# Designing a nanobody against glutaredoxin

The target was a glutaredoxin from Alphaproteobacteria: MSGIHEFIDNEVKTNDVVLFMKGTPQFPQCGFSGQVVQILDYLGVDYKGVNVLADAEIRQGIKDYSNWPTIPQLYVKGEFVGGCDIVREMFQSGELQTHLQGQGVAVRGAA

The starting nanobody, numbered sequentially along its chain, was: QVQLVETGGGLVQPGGSLRLSCTASGFNVINSIMNWVRQAPGKGLEWLSRILYIEGFTKYADSVKGRFTISRDNAKNTLYLQMNSLQPDDTAVYFCARLSFDYYDENSLYYSWGQGTQVTVSS

Here is the predicted structure of the unmutated complex.
């Protein structure tokens, strides 16, 4: 297990919602990362953004960790949920909101 | 052509208030992701606040939460930042910015910036 794998594993297991992305939540640097930020902001979700452009080891490591070839990657309670297209589809269907609520993550307007 | 023009900056004493305005043309602020960002002397850009779409949901950086309020007037196509309890370390050039992307183009992400307005907090 590489040091970068251990870092990623710790991040996703110690934070309720983690987004590995290009750029930061304040300044996204890719349209796909920006779309996931928009969805999470719309839902009022607290999350940690990890900028993979700041460290090439993180960028490659997250792809190896998830066995998923693209950025962004969303994790909820240590579980990989998906990249931009999956998160967008789940948001549009309401499944993302239901999943977050079922995991105990606060969402805007949840009863 | 997208254009953003900030006004309302100036000199204010510590503890004072200012309201910044950002007048937009070429798009509607109601249908946009709008932001306030500042740059202090010798520092990088600091994101302050965002207001989203028709619903007008807002988000703030911890450094300004409770003191600054983002809002908009859709009839005037204008974004506002109400700044209260200003301190010397709020001294910066303040920018409004539109974040946009095309849902059909994976790599489309575009920031539109105003020219900025100077805010100086000094006795």
């Amino acid at each position: 297990m590489s040091g970068i794998h251990e870092f990623i594993d710790n991040e996703v297991k110690t934070n309720d919602v983690v987004l590995f992305m290009k750029g930061t939540p304040q300044f996204p640097q890719c349209g796909f990362s920006g779309q996931v930020v928009q969805i999470l902001d719309y839902l009022g979700v607290d999350y940690k953004g990890v900028n993979v452009l700041a460290d090439a080891e993180i960028r490659q490591g997250i792809k190896d960790y998830s066995n998923w070839p693209t950025i962004p990657q969303l994790y909820v309670k240590g579980e990989f949920v998906g990249g931009c297209d999956i998160v967008r589809e789940m948001f549009q269907s309401g499944e993302l909101q239901t999943h977050l609520q079922g995991q105990g993550v606060a969402v805007r307007g949840a009863a | 052509q997208v254009q953003l023009v900030e006004t309302g900056g100036g000199l204010v004493q510590p503890g004072g208030s200012l309201r910044l305005s950002c007048t937009a043309s070429g798009f509607n602020v109601i249908n946009s992701i709008m932001n306030w960002v500042r740059q202090a002397p010798g520092k990088g850009l600091e994101w302050l606040s965002r207001i989203l779409y028709i619903e007008g949901f807002t988000k703030y950086a911890d450094s300004v939460k409770g003191r600054f309020t983002i809002s908009r007037d859709n009839a005037k196509n204008t974004l506002y930042l109400q700044m209260n309890s200003l301190q010397p370390d709020d001294t910066a050039v303040y920018f409004c910015a539109r974040l946009s992307f095309d849902y059909y183009d994976e790599n489309s992400l575009y920031y539109s910036w105003g020219q900025g307005t100077q805010v100086t907090v000094s006795s």

Structures and outcomes alike were computed, not measured, with each effect read from how a structure predictor scored one interface against another.

## The CDR3 and CDR2 loops

We began with L109Y, in the binder's CDR3, and it was predicted to weaken binding. Neither this design nor the starting nanobody could be placed reliably on the target, so there were no contacts to tell us why a large aromatic ring did worse than leucine. The starting sequence remained our baseline, the best design so far and the one on which the next was built.

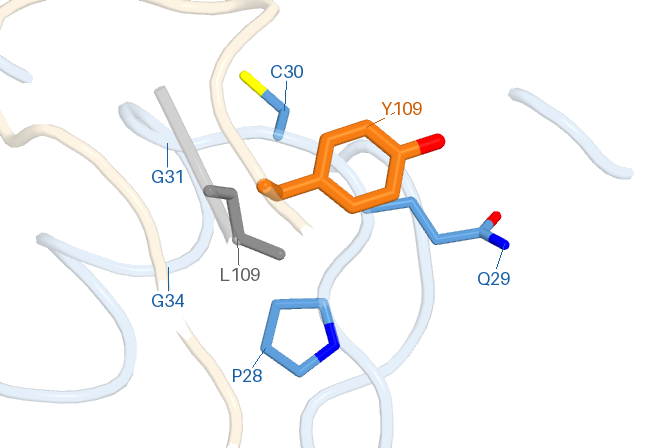
L109Y, with the old side chain in gray, the new one in orange, and target residues P28, Q29, C30, G31 and G34 in blue. The close-ups each come from a single predicted structure, whose polar contacts are dashed; some don't hold up in repeat predictions, and the text doesn't count them.

Next came E55D+F101V, which left predicted affinity about where it was. One substitution shortened an acidic side chain in CDR2, and the other traded a CDR3 ring for a small branched group. The binding mode was still uncertain, the two effects could not be separated, and neither substitution was kept.

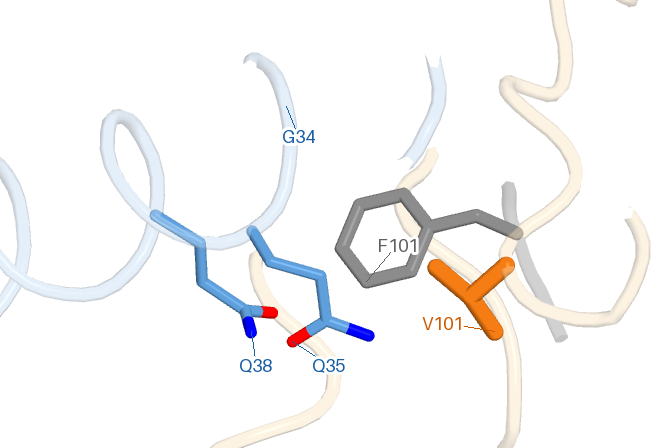
F101V, shown with target residues G34, Q35 and Q38.

L109S underperformed the baseline in silico. So a small polar side chain, like the large aromatic one, did worse than the binder's leucine. That suggested a preference for a medium-sized hydrophobic group, although we had no trustworthy complex in which to check the idea.

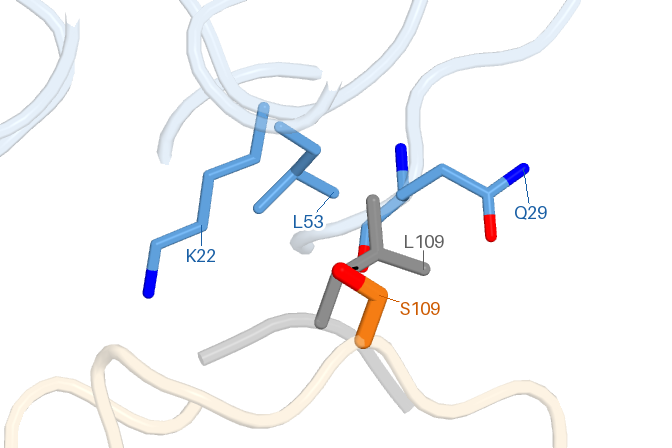
L109S, with the old binder laid onto the new pose, near target residues K22, Q29 and L53.

With E55G, predicted binding was essentially unchanged. Glycine removed this CDR2 side chain altogether, charge included, and gave the backbone more freedom. The nanobody still found no definite place on the target, and the glutamate stayed.

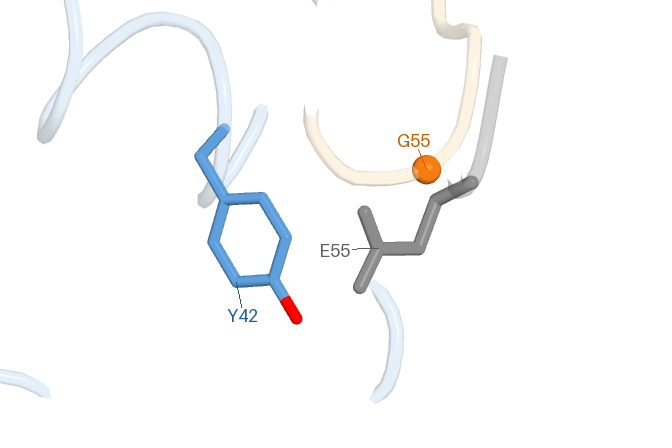
E55G, shown with target residue Y42.

E106A, in CDR3, was predicted to strengthen binding, and it became the baseline. For the first time we had a well-defined complex to look at. The backbone of binder A106 formed hydrogen bonds with the backbone of target G31 and F32, at the start of a helix, and the alanine also rested against F32. Backbones have to come close to pair like this, and a long, charged glutamate may have been hard to accommodate beside that hydrophobic ring.

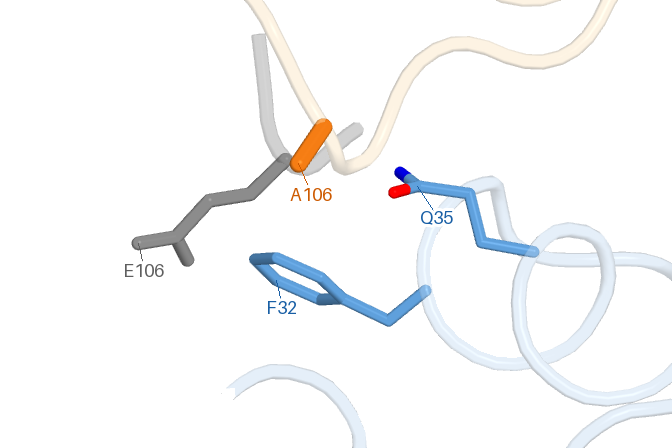
E106A, shown with target residues F32 and Q35.

Built on that, F57Y+L109V was predicted to bind more weakly. In the baseline, F57 of CDR2 lay against target Y42 and R108, while L109 of CDR3 covered the target stretch from P28 to G31. With a hydroxyl added to one and the other shortened, the complex became uncertain again. This design alone could not tell us which substitution was responsible, and both were dropped.

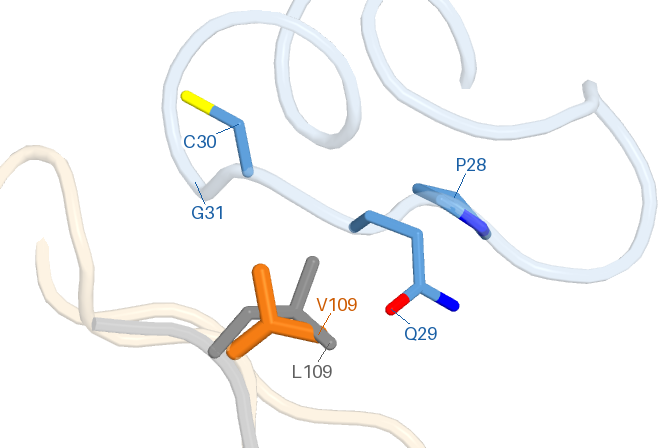
L109V, shown with target residues P28, Q29, C30 and G31.

E55V came out level with the baseline by the score. Valine leaned on target Y42 as the glutamate had, which suggested that this contact did not need a charge. Elsewhere, binder N107 gained a backbone hydrogen bond to target G31, but with no net benefit the substitution was not carried forward.

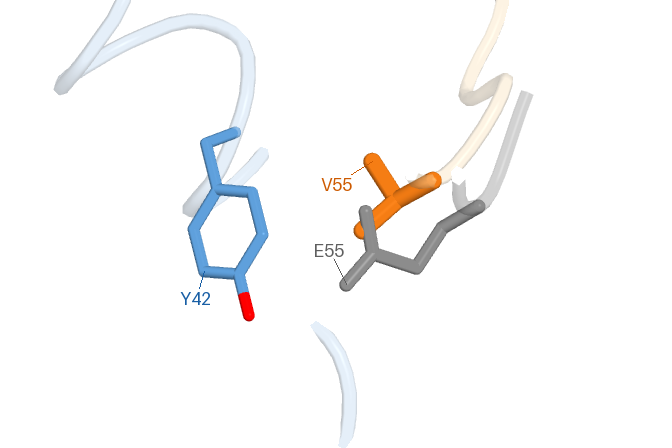
E55V, shown with target residue Y42.

With I54L+S108K, predicted affinity rose, and both substitutions joined the baseline. Position 54, in CDR2, had no consistent contact with the target before or after, and position 108, in CDR3, only grazed target G31 as either serine or lysine. What moved was the backbone hydrogen bond to G31, which passed from binder A106 to N107. The loop may have settled differently, but the contacts did not really explain the gain, and neither substitution could take the credit alone.

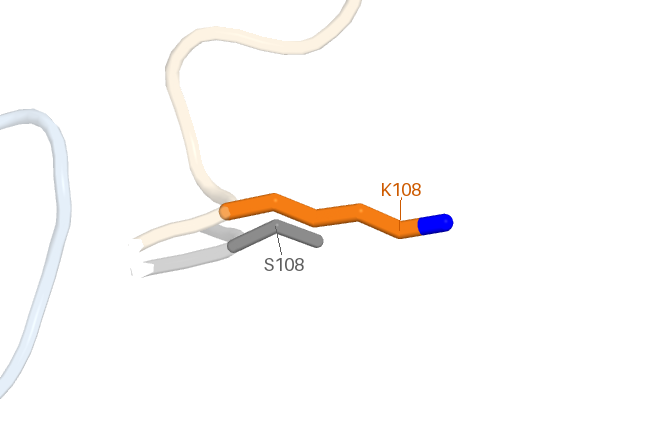
S108K, with no target residue close enough to be drawn.

## The target's P25–C30 loop and the helix after it

F101A was predicted to weaken binding sharply. In the baseline, this CDR3 phenylalanine lay across G31, G34 and Q35 of the target helix. Glycines have no side chain, so they leave a shallow patch where a flat ring can come close to the backbone. Alanine presumably left that patch uncovered, and the nanobody no longer had a reliable placement.

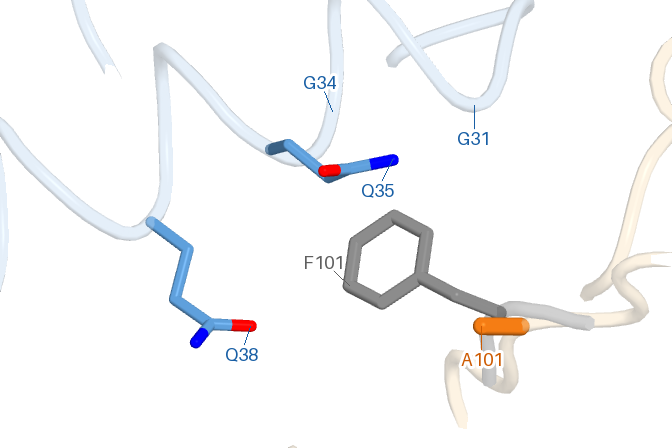
F101A, laid onto the earlier design's pose, with target residues G31, G34, Q35 and Q38.

L109V, this time by itself, was far inferior by the score. The binder's leucine had been touching target P28, C30 and G31, and with valine the binding mode dissolved into uncertainty. Valine is hydrophobic too, but it is shorter and branches next to the backbone. Together with the earlier tyrosine and serine, it suggested that leucine's particular reach and shape mattered here.

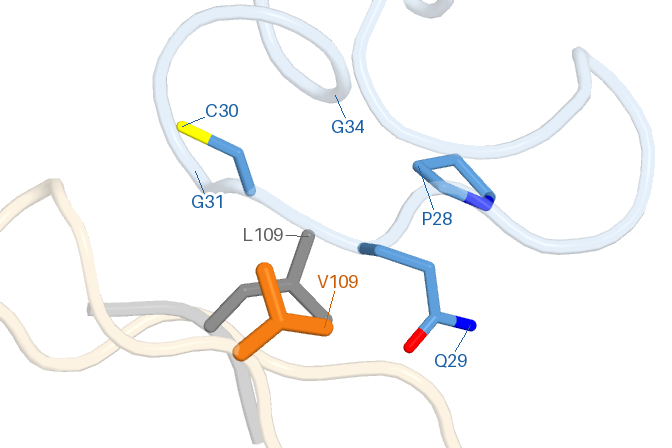
L109V, shown with target residues P28, Q29, C30, G31 and G34.

With R50I, in CDR2, predicted affinity fell steeply. The arginine had been doing two jobs: donating hydrogen bonds to the backbone of target P25 and Q26 in the loop, and forming a salt bridge with target D41 on the helix. An isoleucine side chain could do neither, which was a likely reason why no dependable complex emerged.

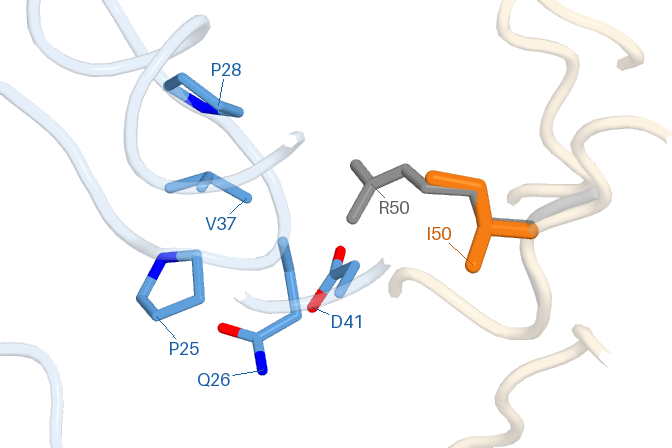
R50I, laid onto the earlier design's pose, with target residues P25, Q26, P28, V37 and D41.

Back in CDR3, F101S underperformed in silico by a wide margin. The ring that had covered target G31, G34 and Q35 was gone, and the nanobody's position was again unresolved. Serine added a hydroxyl to what alanine had offered, but that apparently did not replace a broad nonpolar surface.

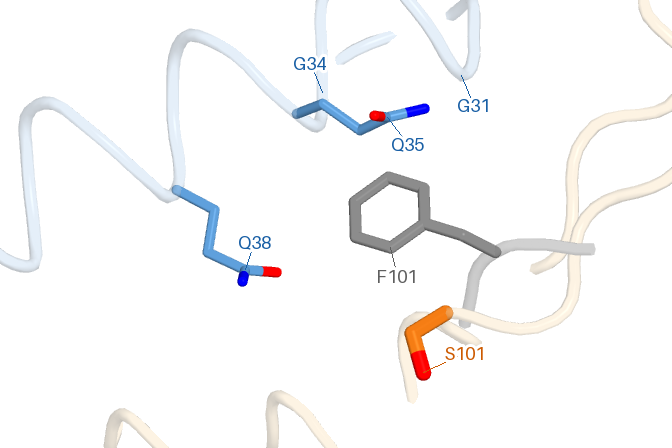
F101S, laid onto the earlier design's pose, with target residues G31, G34, Q35 and Q38.

The E55P design was predicted to bind more weakly. In the current baseline, binder E55 both lay against target Y42 and formed a hydrogen bond with it, whereas proline kept only the packing. The lost bond may have mattered, but valine had been tolerated on an earlier baseline with packing alone. Proline's constraint on the CDR2 backbone was therefore another plausible cause.

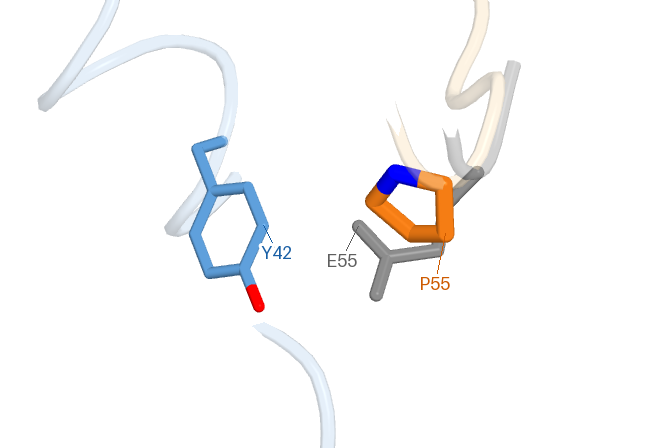
E55P, shown with target residue Y42.

F101N brought a large fall in predicted affinity. Asparagine is bigger than alanine or serine and has a flat amide, yet it too gave no credible complex when it replaced the ring over target G31, G34 and Q35. The simplest reading was that this patch favored a large hydrophobic face. The unchanged outcome with E55D+F101V did not contradict that, since there had then been no defined interface to lose. Our baseline was still I54L+E106A+S108K.

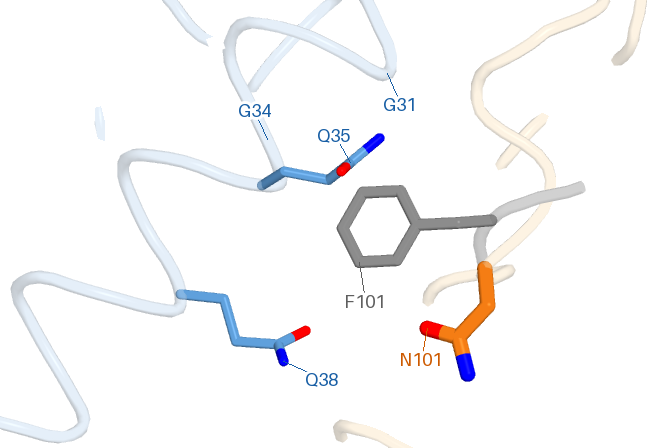
F101N, laid onto the earlier design's pose, with target residues G31, G34, Q35 and Q38.

## The two ends of the helix, F32 and Y42

N107S, in CDR3, outperformed the baseline in silico and was carried forward. Serine kept what asparagine had, a backbone hydrogen bond with target G31 and contact with the ring of target F32. The contacts thus offered no explanation. Perhaps a smaller side chain sat more comfortably where the two backbones met.

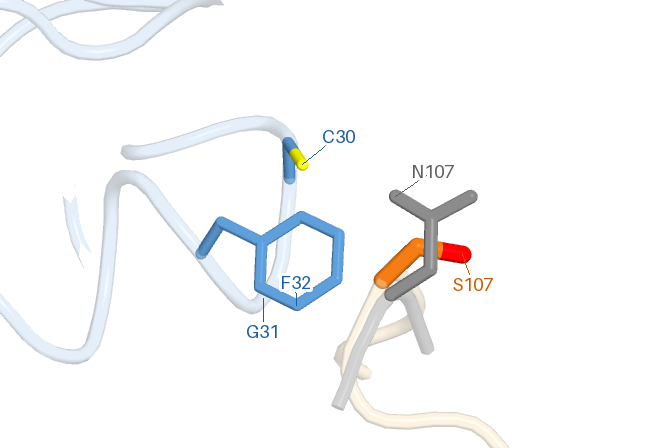
N107S, shown with target residues C30, G31 and F32.

Over in CDR2, F57E was inferior by the score, so the phenylalanine stayed. Glutamate still touched target Y42 and R108. You might have expected an acid beside an arginine to form a salt bridge, but none appeared. An aromatic ring probably made the better partner for the flat faces of tyrosine and arginine, and it carried no charge to be drawn out of water.

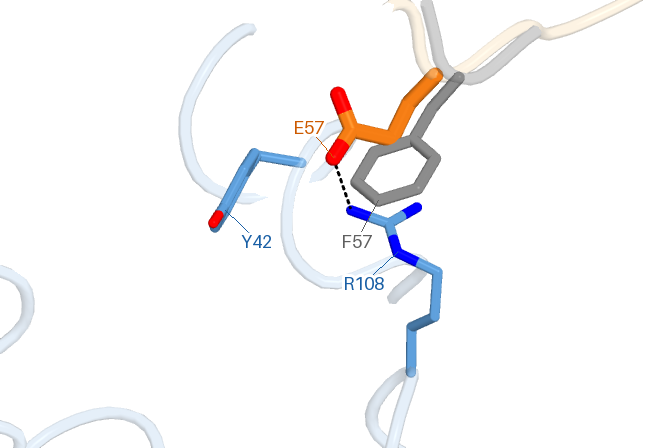
F57E, shown with target residues Y42 and R108.

## Around target Q38 and D41

I33L, in CDR1, made no appreciable difference to predicted binding. Leucine sat against target Q38 just as its isomer had. Other contacts appeared, binder K59 with target D41 and binder L99 with target P28, but added contacts did not amount to a better design, and I33 was retained.

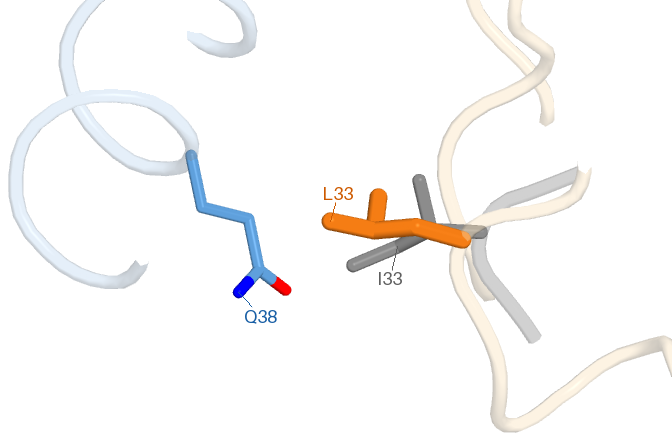
I33L, shown with target residue Q38.

The Y53D design was predicted to bind more tightly, and it became the baseline. The tyrosine, in CDR2, had made no lasting contact with the target, whereas aspartate formed a hydrogen bond with target Q38. A carboxylate is a good acceptor for a glutamine's amide, so the gain plausibly came from putting a short polar partner where a bulky ring had sat idle.

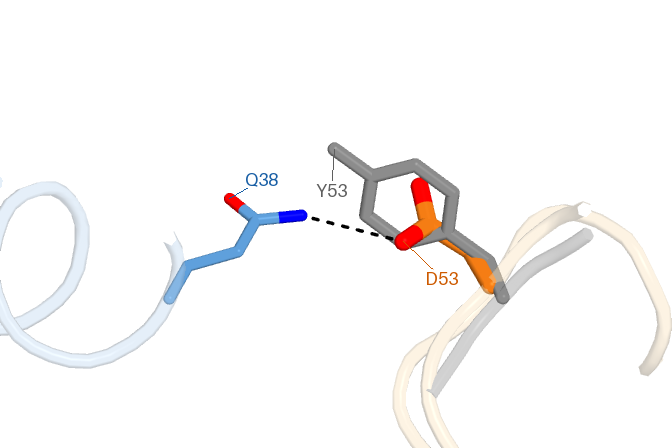
Y53D, shown with target residue Q38.

R50Q was predicted to weaken binding greatly and was not kept. Where the binder's arginine had bonded to the backbone of target P25 and Q26 and paired with target D41, glutamine merely brushed D41. Binder E55 also lost its hydrogen bond to target Y42, and new packing of binder K59 against D41 did not compensate. Taken with isoleucine, this implied that polarity was not enough, and that the site depended on arginine's length and positive charge.

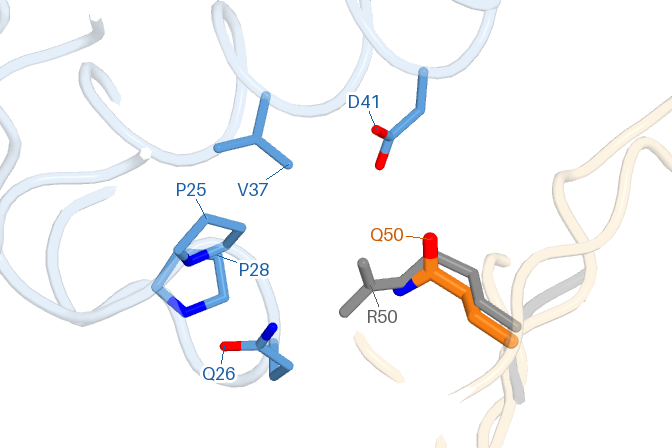
R50Q, shown with target residues P25, Q26, P28, V37 and D41.

## The whole interface

The best design overall was Y53D+I54L+E106A+N107S+S108K. It was far superior to the start by the score, and its interface was predicted with confidence.

Its sequence was: QVQLVETGGGLVQPGGSLRLSCTASGFNVINSIMNWVRQAPGKGLEWLSRILDLEGFTKYADSVKGRFTISRDNAKNTLYLQMNSLQPDDTAVYFCARLSFDYYDASKLYYSWGQGTQVTVSS

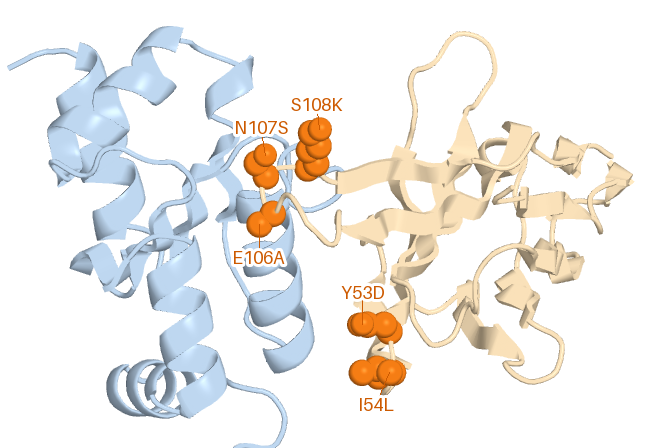
The final complex, with the target in pale blue, the binder in pale orange, and side chains that differ from the start as orange spheres.

So what did this target want from a binder? Above all, the predictions favored three side chains: an arginine at 50 to link the target's P25–Q26 backbone with D41, a phenylalanine at 101 to cover the helix at G31, G34 and Q35, and a leucine at 109 to fit against P28 through G31. Beside target F32, they favored small residues at binder positions 106 and 107, where the hydrogen bonds ran from backbone to backbone.

In CDR2, they favored an aspartate at 53 for target Q38 and a phenylalanine at 57 against target Y42 and R108. Binder L54 and K108 were supported only as a pair. The final model also placed binder L52 against target D41 and Y42, binder K59 in a salt bridge with D41, and binder V37, L45, W47, Y111 and W113 around target F27, though none of those positions was varied.

There was some latitude, with leucine tolerated at binder position 33 and valine at 55. What the predictions disfavored was a small or polar residue at 101, a neutral one at 50, a change of size or shape at 109, proline at 55, and glutamate at 57 or 106, next to the target's aromatic rings.